Engineer: The target is 1-deoxy-D-xylulose-5-phosphate synthase from Betaproteobacteria, possibly just one domain: MFAVDRAGIVGADGPTHAGLYDLSFLRCVPNMIVAAPSDENECRLLLSTCYQADAPAAVRYPRGTGTGAPVSDGMETVEIGKGIIRREGEKTAFIAFGSMVAPALAVAEKLNATVADMRFVKPIDEELIVRLARSHDRIVTLEENAEQGGAGGAVLEVLAKHGICKPVLLLGVADTVTEHGDPKKLLDDLGLSAEAVERRVREWLPDRDAAN
The starting design is a 74-residue minibinder: GEKRRLERIYIVKDDDDFVIMIERDNGPPIVVYVDDEESLLRAARIIMEILRERGRPFVFEEDDGRIVIRYEDR

Predicted starting complex, target first:
């Protein structure tokens, strides 16, 4: 009974209900590695890493990666549970997961913000989150997943665990009363295009930072 | 000899979403969530490259409406 034995991992709803909720379900599974590569090259790195790990793993393939960098050779791997800084900036730190790294970088260029590509939702890079929270005025999390119970929630759990009180804006898919799990909405319809992210961030910033 | 079906890779489709299931011969499974056909082809290409780096030949099979990649031992 393969499907039944995997129900806790592949989920009570099965693999066909991944859509915008998979990070929420998967992050609750014990001993699961949950990876969200930001592009095709990252997908190779994280898949190779998961392939060598002695743990169950889930990888979410990033949308919109058709022109990625050349794929690295061999079975190159990275450290599980460690993210990477893609851009150094100041005041605002974007903590971005998977496909949302690209819009985060676009907005960060305009705001001179820092962007972290977290690579893993689970295990999450606690040290990176703490370091960013302590070196910046505020944090914005970005994910292509339901906002409630998603990767942004995992970031909040880390901040709470370490007693860090900073402004945090969670950006994900809003909880709507329309059809559950509508998997075909465009990023603009979900409020997650670079333009929508920029507007939502600027509206949230304190007045003195919103104009700069 | 050794089991000819040491690792299996399934593609499961629901509407336009896809899940690639990787059943490892010596380890827990890996699942890859993919949300369109173009991404599915790219993900499959990456997986095939990883399989080639492992140095084991493999074949494509169809099993009950699913595409299965099976290793062949030498």
């Amino acid at each position: 009974m393969f499907a039944v034995d995997r129900a806790g991992i592949v989920g009570a709803d099965g693999p066909t209900h991944a859509g915008l909720y998979d990070l929420s379900f998967l992050r609750c599974v014990p001993n699961m590695i949950v990876a969200a590569p930001s592009d095709e090259n990252e997908c190779r790195l994280l898949l190779s890493t998961c392939y060598q790990a002695d743990a169950p793993a889930a990888v979410r393939y990033p949308r919109g990666t058709g022109t990625g960098a050349p794929v690295s050779d061999g079975m190159e791997t990275v450290e599980i549970g460690k993210g990477i800084i893609r851009r150094e900036g100041e005041k605002t730190a974007f903590i971005a997961f998977g496909s949302m790294v690209a819009p985060a970088l676009a907005v960060a260029e305009k705001l001179n913000a820092t962007v972290a590509d977290m690579r893993f939702v689970k295990p999450i890079d606690e040290e990176l989150i703490v370091r960013l929270a302590r070196s910046h005025d505020r944090i914005v999390t970005l994910e292509e997943n339901a906002e409630q119970g998603g990767a942004g929630g995992a970031v909040l759990e880390v901040l709470a665990k370490h007693g860090i009180c900073k402004p945090v804006l969670l950006l994900g898919v809003a909880d709507t009363v329309t059809e559950h799990g509508d998997p075909k909405k465009l990023l603009d319809d979900l409020g997650l295009s670079a333009e929508a992210v920029e507007r939502r961030v600027r509206e949230w910033l304190p007045d003195r930072d919103a104009a700069n | 000899g050794e089991k000819r079906r040491l690792e299996r890779i399934y593609i499961v489709k629901d509407d336009d979403d896809f899940v690639i299931m990787i059943e490892r011969d010596n380890g827990p499974p890996i699942v890859v969530y993919v949300d369109d056909e173009e991404s599915l082809l790219r993900a499959a290409r990456i997986i095939m490259e990883i399989l080639r780096e492992r140095g084991r030949p493999f074949v494509f099979e169809e099993d009950d409406g699913r595409i299965v990649i099976r290793y062949e031992d030498r």
How does it sit?

Analyst: Every structure and every gain, loss or tie here is a computational estimate, not a measurement. The binder's third strand pairs with the target's strand, backbone to backbone, from Ala57 to Tyr61. The binder's helix lies against target Tyr61, Arg44 and Leu47, while its Glu7, Arg24 and Ile30 gather around target Tyr51.

Engineer: Each step is compared with the parent sequence, the best design so far. Does Y33E/I46M bind more tightly or more loosely?

Analyst: More tightly, by prediction, so it becomes the parent sequence. Glu33 keeps the strand pairing but trades tyrosine's contact with target Leu26 for Tyr21 and Arg60, whose positive charge should suit it. In the helix, the flexible Met46 keeps isoleucine's contacts and also reaches target Tyr61. Binder Asp35 gains a salt bridge to target Arg60. Either replacement could be responsible.

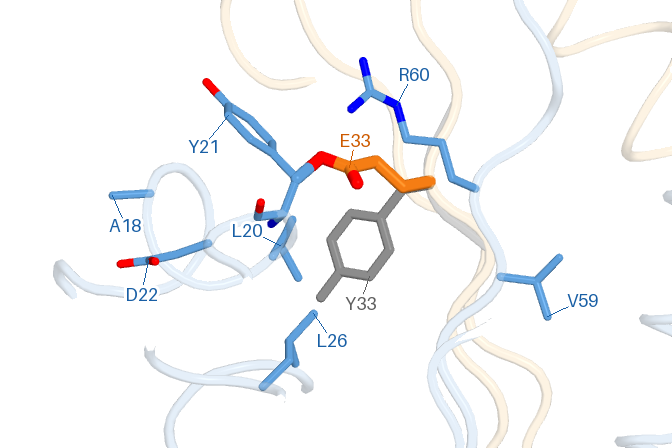
Y33E near target Tyr21, Leu26 and Arg60, with the old side chain gray, the new one orange and target residues blue. Dashes in these pictures mark polar contacts in a single prediction; only those that persist from model to model count as bonds in the text.

Engineer: Characterise the binding outcome of I47M/E49Q.

Analyst: Impaired binding is predicted. The pose shifts, and binder Met47 meets target Leu47 more fully than isoleucine does, but neutral Gln49 gives up the salt bridge to target Arg44. That lost charge pair may outweigh the added packing.

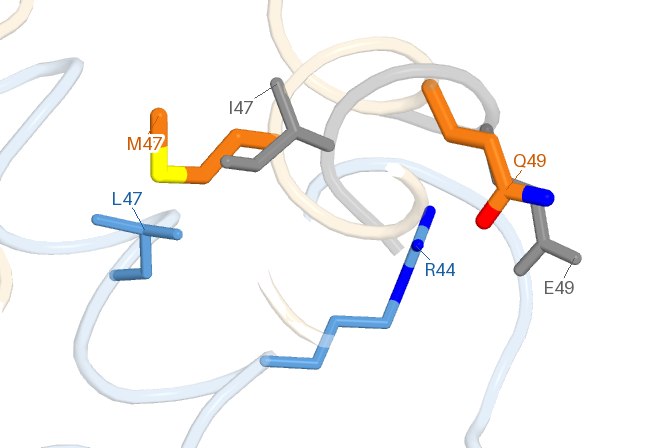
I47M/E49Q beside target Arg44 and Leu47.

Engineer: Would V32P/E49Q be preferred over the parent sequence?

Analyst: No, the parent is expected to bind far better, and the variant finds no reliable pose. Besides removing the charge facing target Arg44, it puts proline in the binder's pairing strand. Proline lacks a backbone NH and could distort that strand.

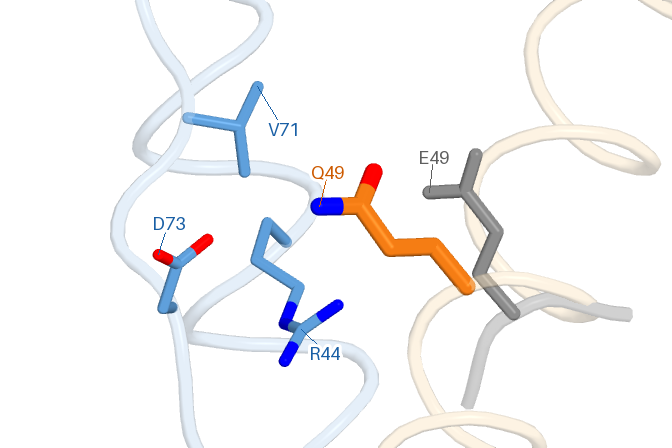
E49Q with target Arg44, Val71 and Asp73.

Engineer: Is D17F/D35N tighter or looser?

Analyst: Looser, as modelled. In a shifted pose, Phe17 rests on target His17 and Ala18, where aspartate makes little contact. Asn35, in a binder loop, escapes the like charge of target Glu144 but forfeits salt bridges to Arg60 and Arg63, plausibly the larger effect.

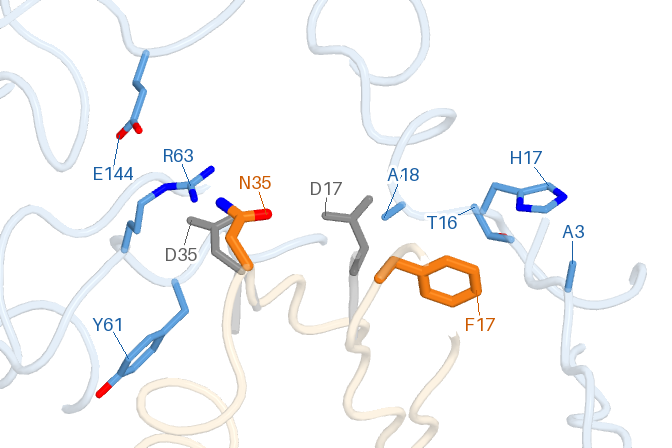
D17F/D35N near target His17, Ala18, Arg63 and Glu144.

Engineer: What is the outcome of P29H/M46Y?

Analyst: Severely impaired binding is predicted, with no dependable pose. The parent's Pro29 makes a backbone hydrogen bond with target Ala57, and its Met46 fits between the target's helix and Tyr61. Histidine may loosen the approach to the binder's strand, or a rigid tyrosine may not fit.

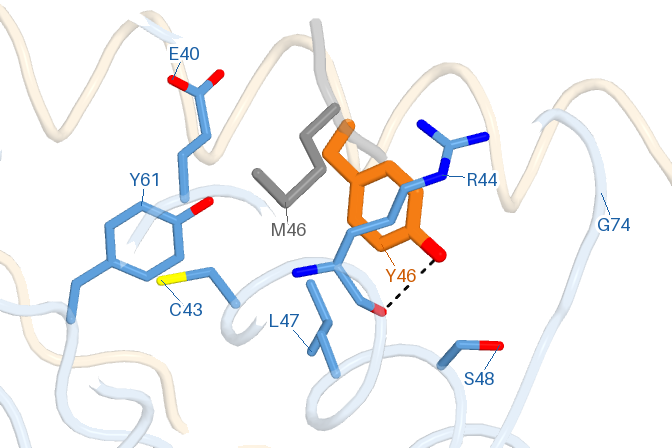
M46Y among target Glu40, Cys43, Arg44 and Tyr61.

Engineer: Would S39E/I50V be preferred?

Analyst: No, computed binding is far weaker, and the placement is uncertain. Both sites are in the binder's helix: Ser39 touches target Tyr61, while Ile50 covers target Arg44, Leu47, Tyr51 and Met75. Valine may underfill that patch, though this step cannot separate the two replacements.

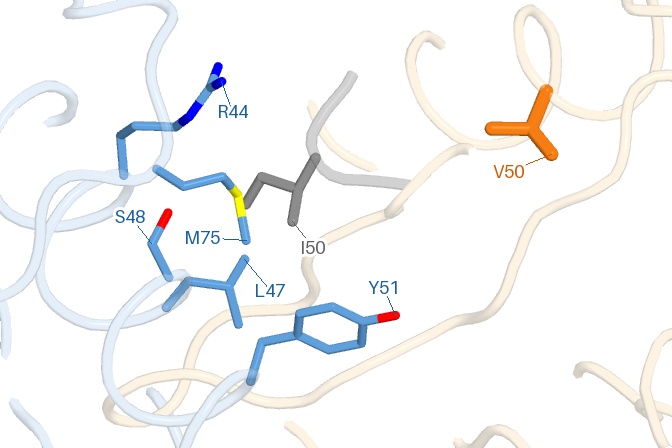
I50V, overlaid on the earlier pose, with target Arg44, Leu47, Tyr51 and Met75.

Engineer: Does V12F bind more tightly or more loosely?

Analyst: More tightly, the prediction says, and it carries forward. Valine in the binder's first strand has no consistent target contact, whereas phenylalanine reaches target Val10 and Pro15. The added nonpolar contact probably helps, although the pose moves and binder Arg54 loses a hydrogen bond to target Tyr51.

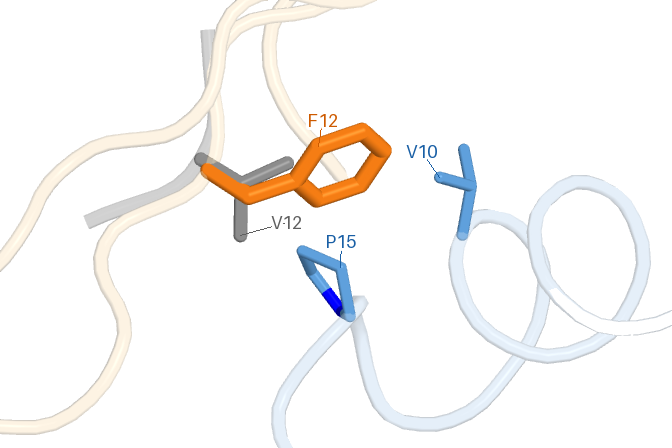
V12F beside target Val10 and Pro15.

Engineer: Characterise V32Q.

Analyst: Greatly impaired binding is expected, and no convincing pose emerges. Binder Val32 only grazes target Leu47, Val59 and Tyr61, but those surroundings are largely nonpolar. A small, branched, strand-favoring residue probably suits them better than a long polar amide.

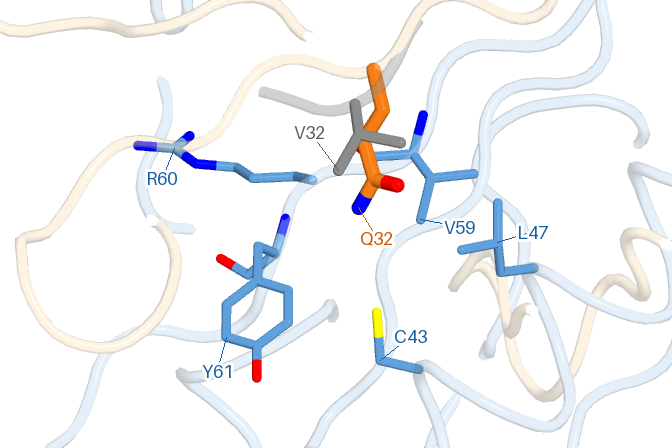
V32Q, overlaid on the earlier pose, near target Leu47, Val59 and Tyr61.

Engineer: Would M46I/I50V be preferred?

Analyst: No, the parent is predicted to bind much better. The binder shifts, Ile46 loses methionine's contacts with target Cys43 and Tyr61, and Val50 merely brushes target Leu47, which isoleucine packs against. Both replacements shorten the helix's reach, which may explain the drop.

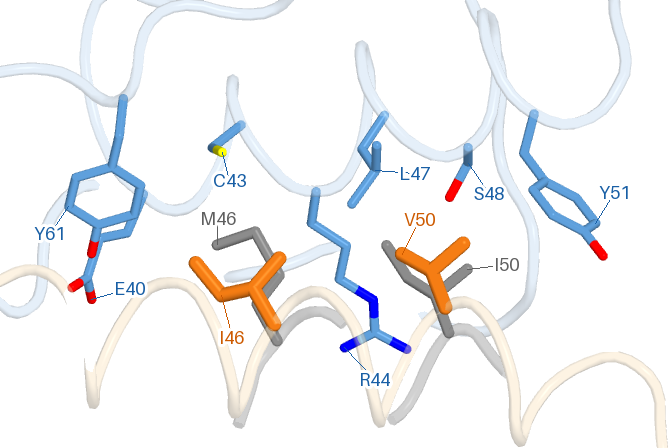
M46I/I50V facing target Cys43, Arg44, Leu47 and Tyr61.

Engineer: Is D14E/I47A tighter or looser?

Analyst: Tighter in the model, making it the parent sequence. Neither new residue holds a steady target contact, so direct contacts don't explain it. The binder resettles: its Ile22 and Met46 gain target Leu47 and its Val32 gains target Tyr61, while Met46 leaves target Glu40. The smaller alanine may allow that seating.

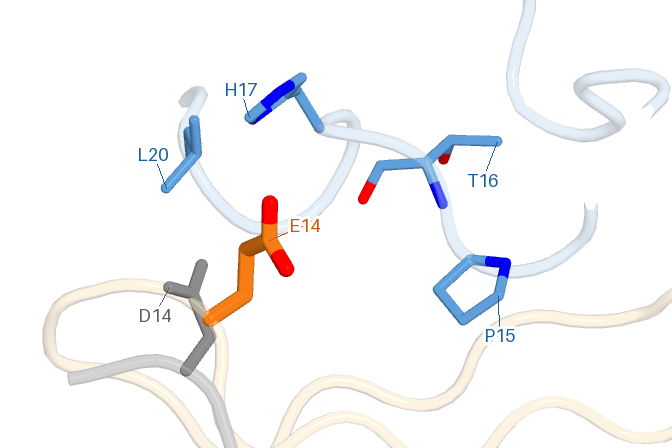
D14E near target Pro15, Thr16 and His17.

Engineer: What is the outcome of S39E/E61F?

Analyst: Impaired binding, by prediction. Glu39 keeps serine's contact with target Tyr61, reaches Arg63 and hydrogen bonds to the Gly64 backbone. Binder position 61 stays off the interface. However, the shifted pose costs binder Glu33 a salt bridge to target Arg60 and brings binder Arg52 near target Arg44, a possible repulsion.

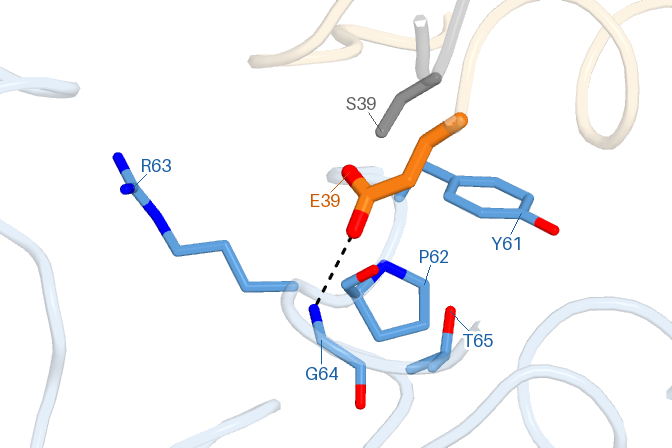
S39E beside target Tyr61, Arg63 and Gly64.

Engineer: Would A43L be preferred?

Analyst: No, modelled binding is far weaker. Like alanine, this helix leucine touches target Tyr61, but the pose shifts and binder Val32 and Met46 both lose that ring. The extra bulk seems to wedge its neighbors away.

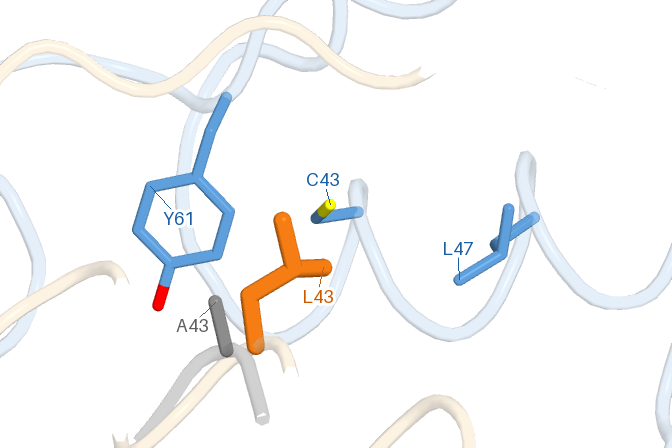
A43L with target Cys43, Leu47 and Tyr61.

Engineer: Does V19Q/D36T bind more tightly or more loosely?

Analyst: More loosely, as computed. The pose moves, and Gln19 in the binder's second strand gains contact with target Leu20, while Thr36 loses aspartate's faint contact with target Arg63 and Gly64. A polar group against leucine, or less negative charge near arginine, could be the cost.

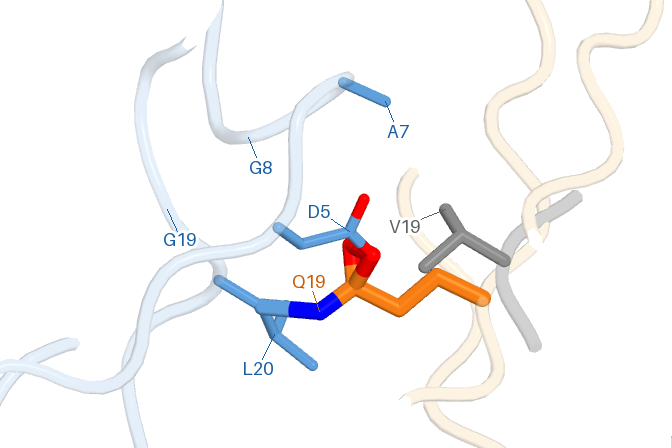
V19Q near target Gly19 and Leu20.

Engineer: Characterise S39E/L51I.

Analyst: Improved binding is predicted, and both replacements carry forward. Glu39 again adds target Arg63 and the Gly64 backbone to its Tyr61 contact. Ile51 lies on target Tyr51, as leucine does. With the pose adjusted, binder Val19 and Val31 gain target Leu20, and binder Ile22 moves from target Leu47 to Tyr51. S39E loses in its other pairings, so its company evidently matters.

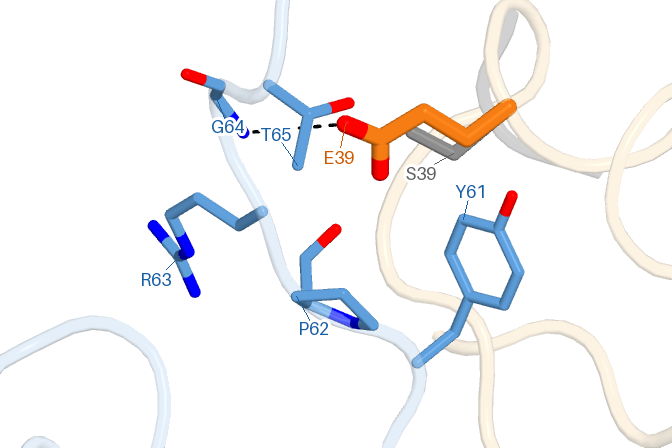
S39E with target Tyr61, Arg63 and Gly64.

Engineer: Would E23V/R54N be preferred?

Analyst: No, the parent is expected to bind far better. Val23 gains contact with target Tyr21, and position 54 swaps a glancing contact with target Met75 for one with Tyr51. In the altered pose, binder Val19 and Val31 lose target Leu20 and Glu33 loses target Tyr21, so the new contact may displace better ones.

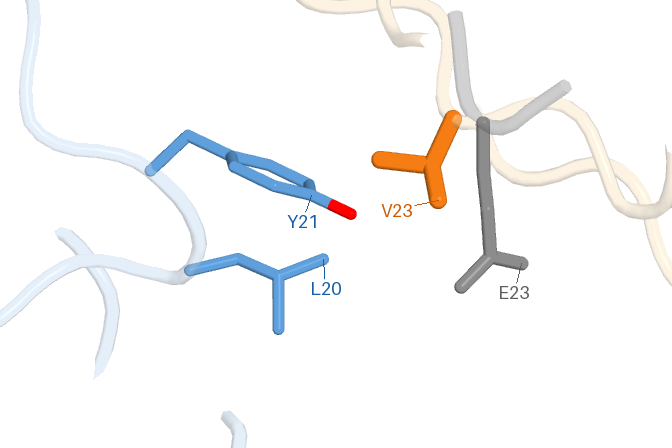
E23V, with the old binder overlaid on the new pose, near target Leu20 and Tyr21.

Engineer: Is E14N/E49Q tighter or looser?

Analyst: Much looser by prediction, with no trustworthy pose. Binder Glu14 only skims target Pro15, whereas Glu49 forms the salt bridge to target Arg44. Every variant with E49Q fares worse, which casts suspicion on it, although it never appears alone.

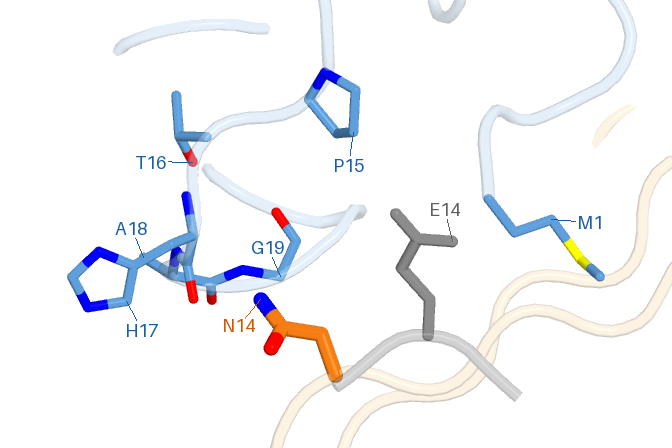
E14N, overlaid on the earlier pose, near target Pro15, Thr16 and His17.

Engineer: What is the outcome of E7V/V32L?

Analyst: Strongly impaired binding is predicted. Val7 cannot make glutamate's hydrogen bond to target Tyr51. Leu32 keeps target Tyr61 but trades Leu47 for Val59, and in the shifted pose binder Arg24 and Arg52 each lose a hydrogen bond around target Cys50 and Tyr51. Either replacement could unsettle that region.

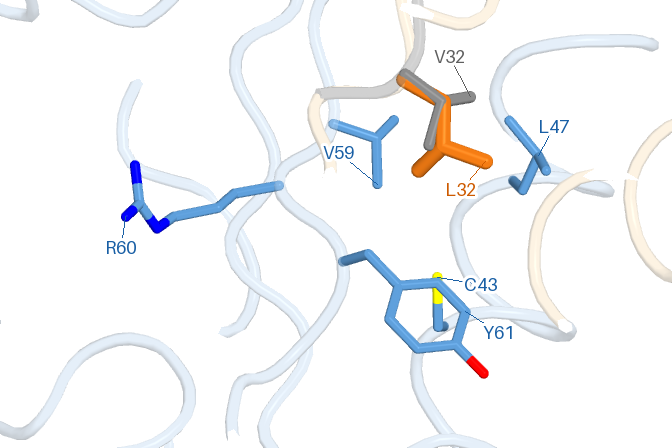
V32L among target Leu47, Val59 and Tyr61.

Engineer: Which design is best overall?

Analyst: The one carrying V12F/D14E/Y33E/S39E/I46M/I47A/L51I, predicted to bind far better than the start, with a confidently modelled interface: GEKRRLERIYIFKEDDDFVIMIERDNGPPIVVEVDDEEELLRAARMAMEIIRERGRPFVFEEDDGRIVIRYEDR

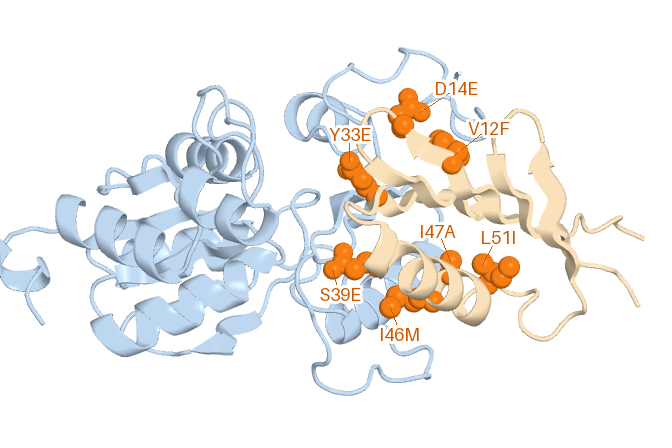
The final complex, with the target pale blue, the binder pale orange and side chains that differ from the start as orange spheres.

Engineer: What does this target want from a binder?

Analyst: The predictions favor a strand that pairs with target Ala57 to Tyr61 through binder Val31 and Glu33, with a compact valine at 32. In the binder's helix, they favor small Ala43 against target Tyr61, with the longer nonpolar Met46 and Ile50 covering target Leu47. Target Tyr51 is best surrounded by binder Ile22, Ile30 and Ile51, with hydrogen bonds from Glu7 and Arg24.

They also favor acidic side chains facing the target's arginines: Glu49 at Arg44, Asp35 at Arg60 and Arg63, and, in the right company, Glu39 near Arg63. They disfavor bulk at binder position 43 and glutamine at 32. On the weaker evidence of paired replacements, they also disfavor proline or leucine at 32, valine at 50, and neutralizing 35 or 49. A new contact often fails to pay when it comes at the expense of established ones.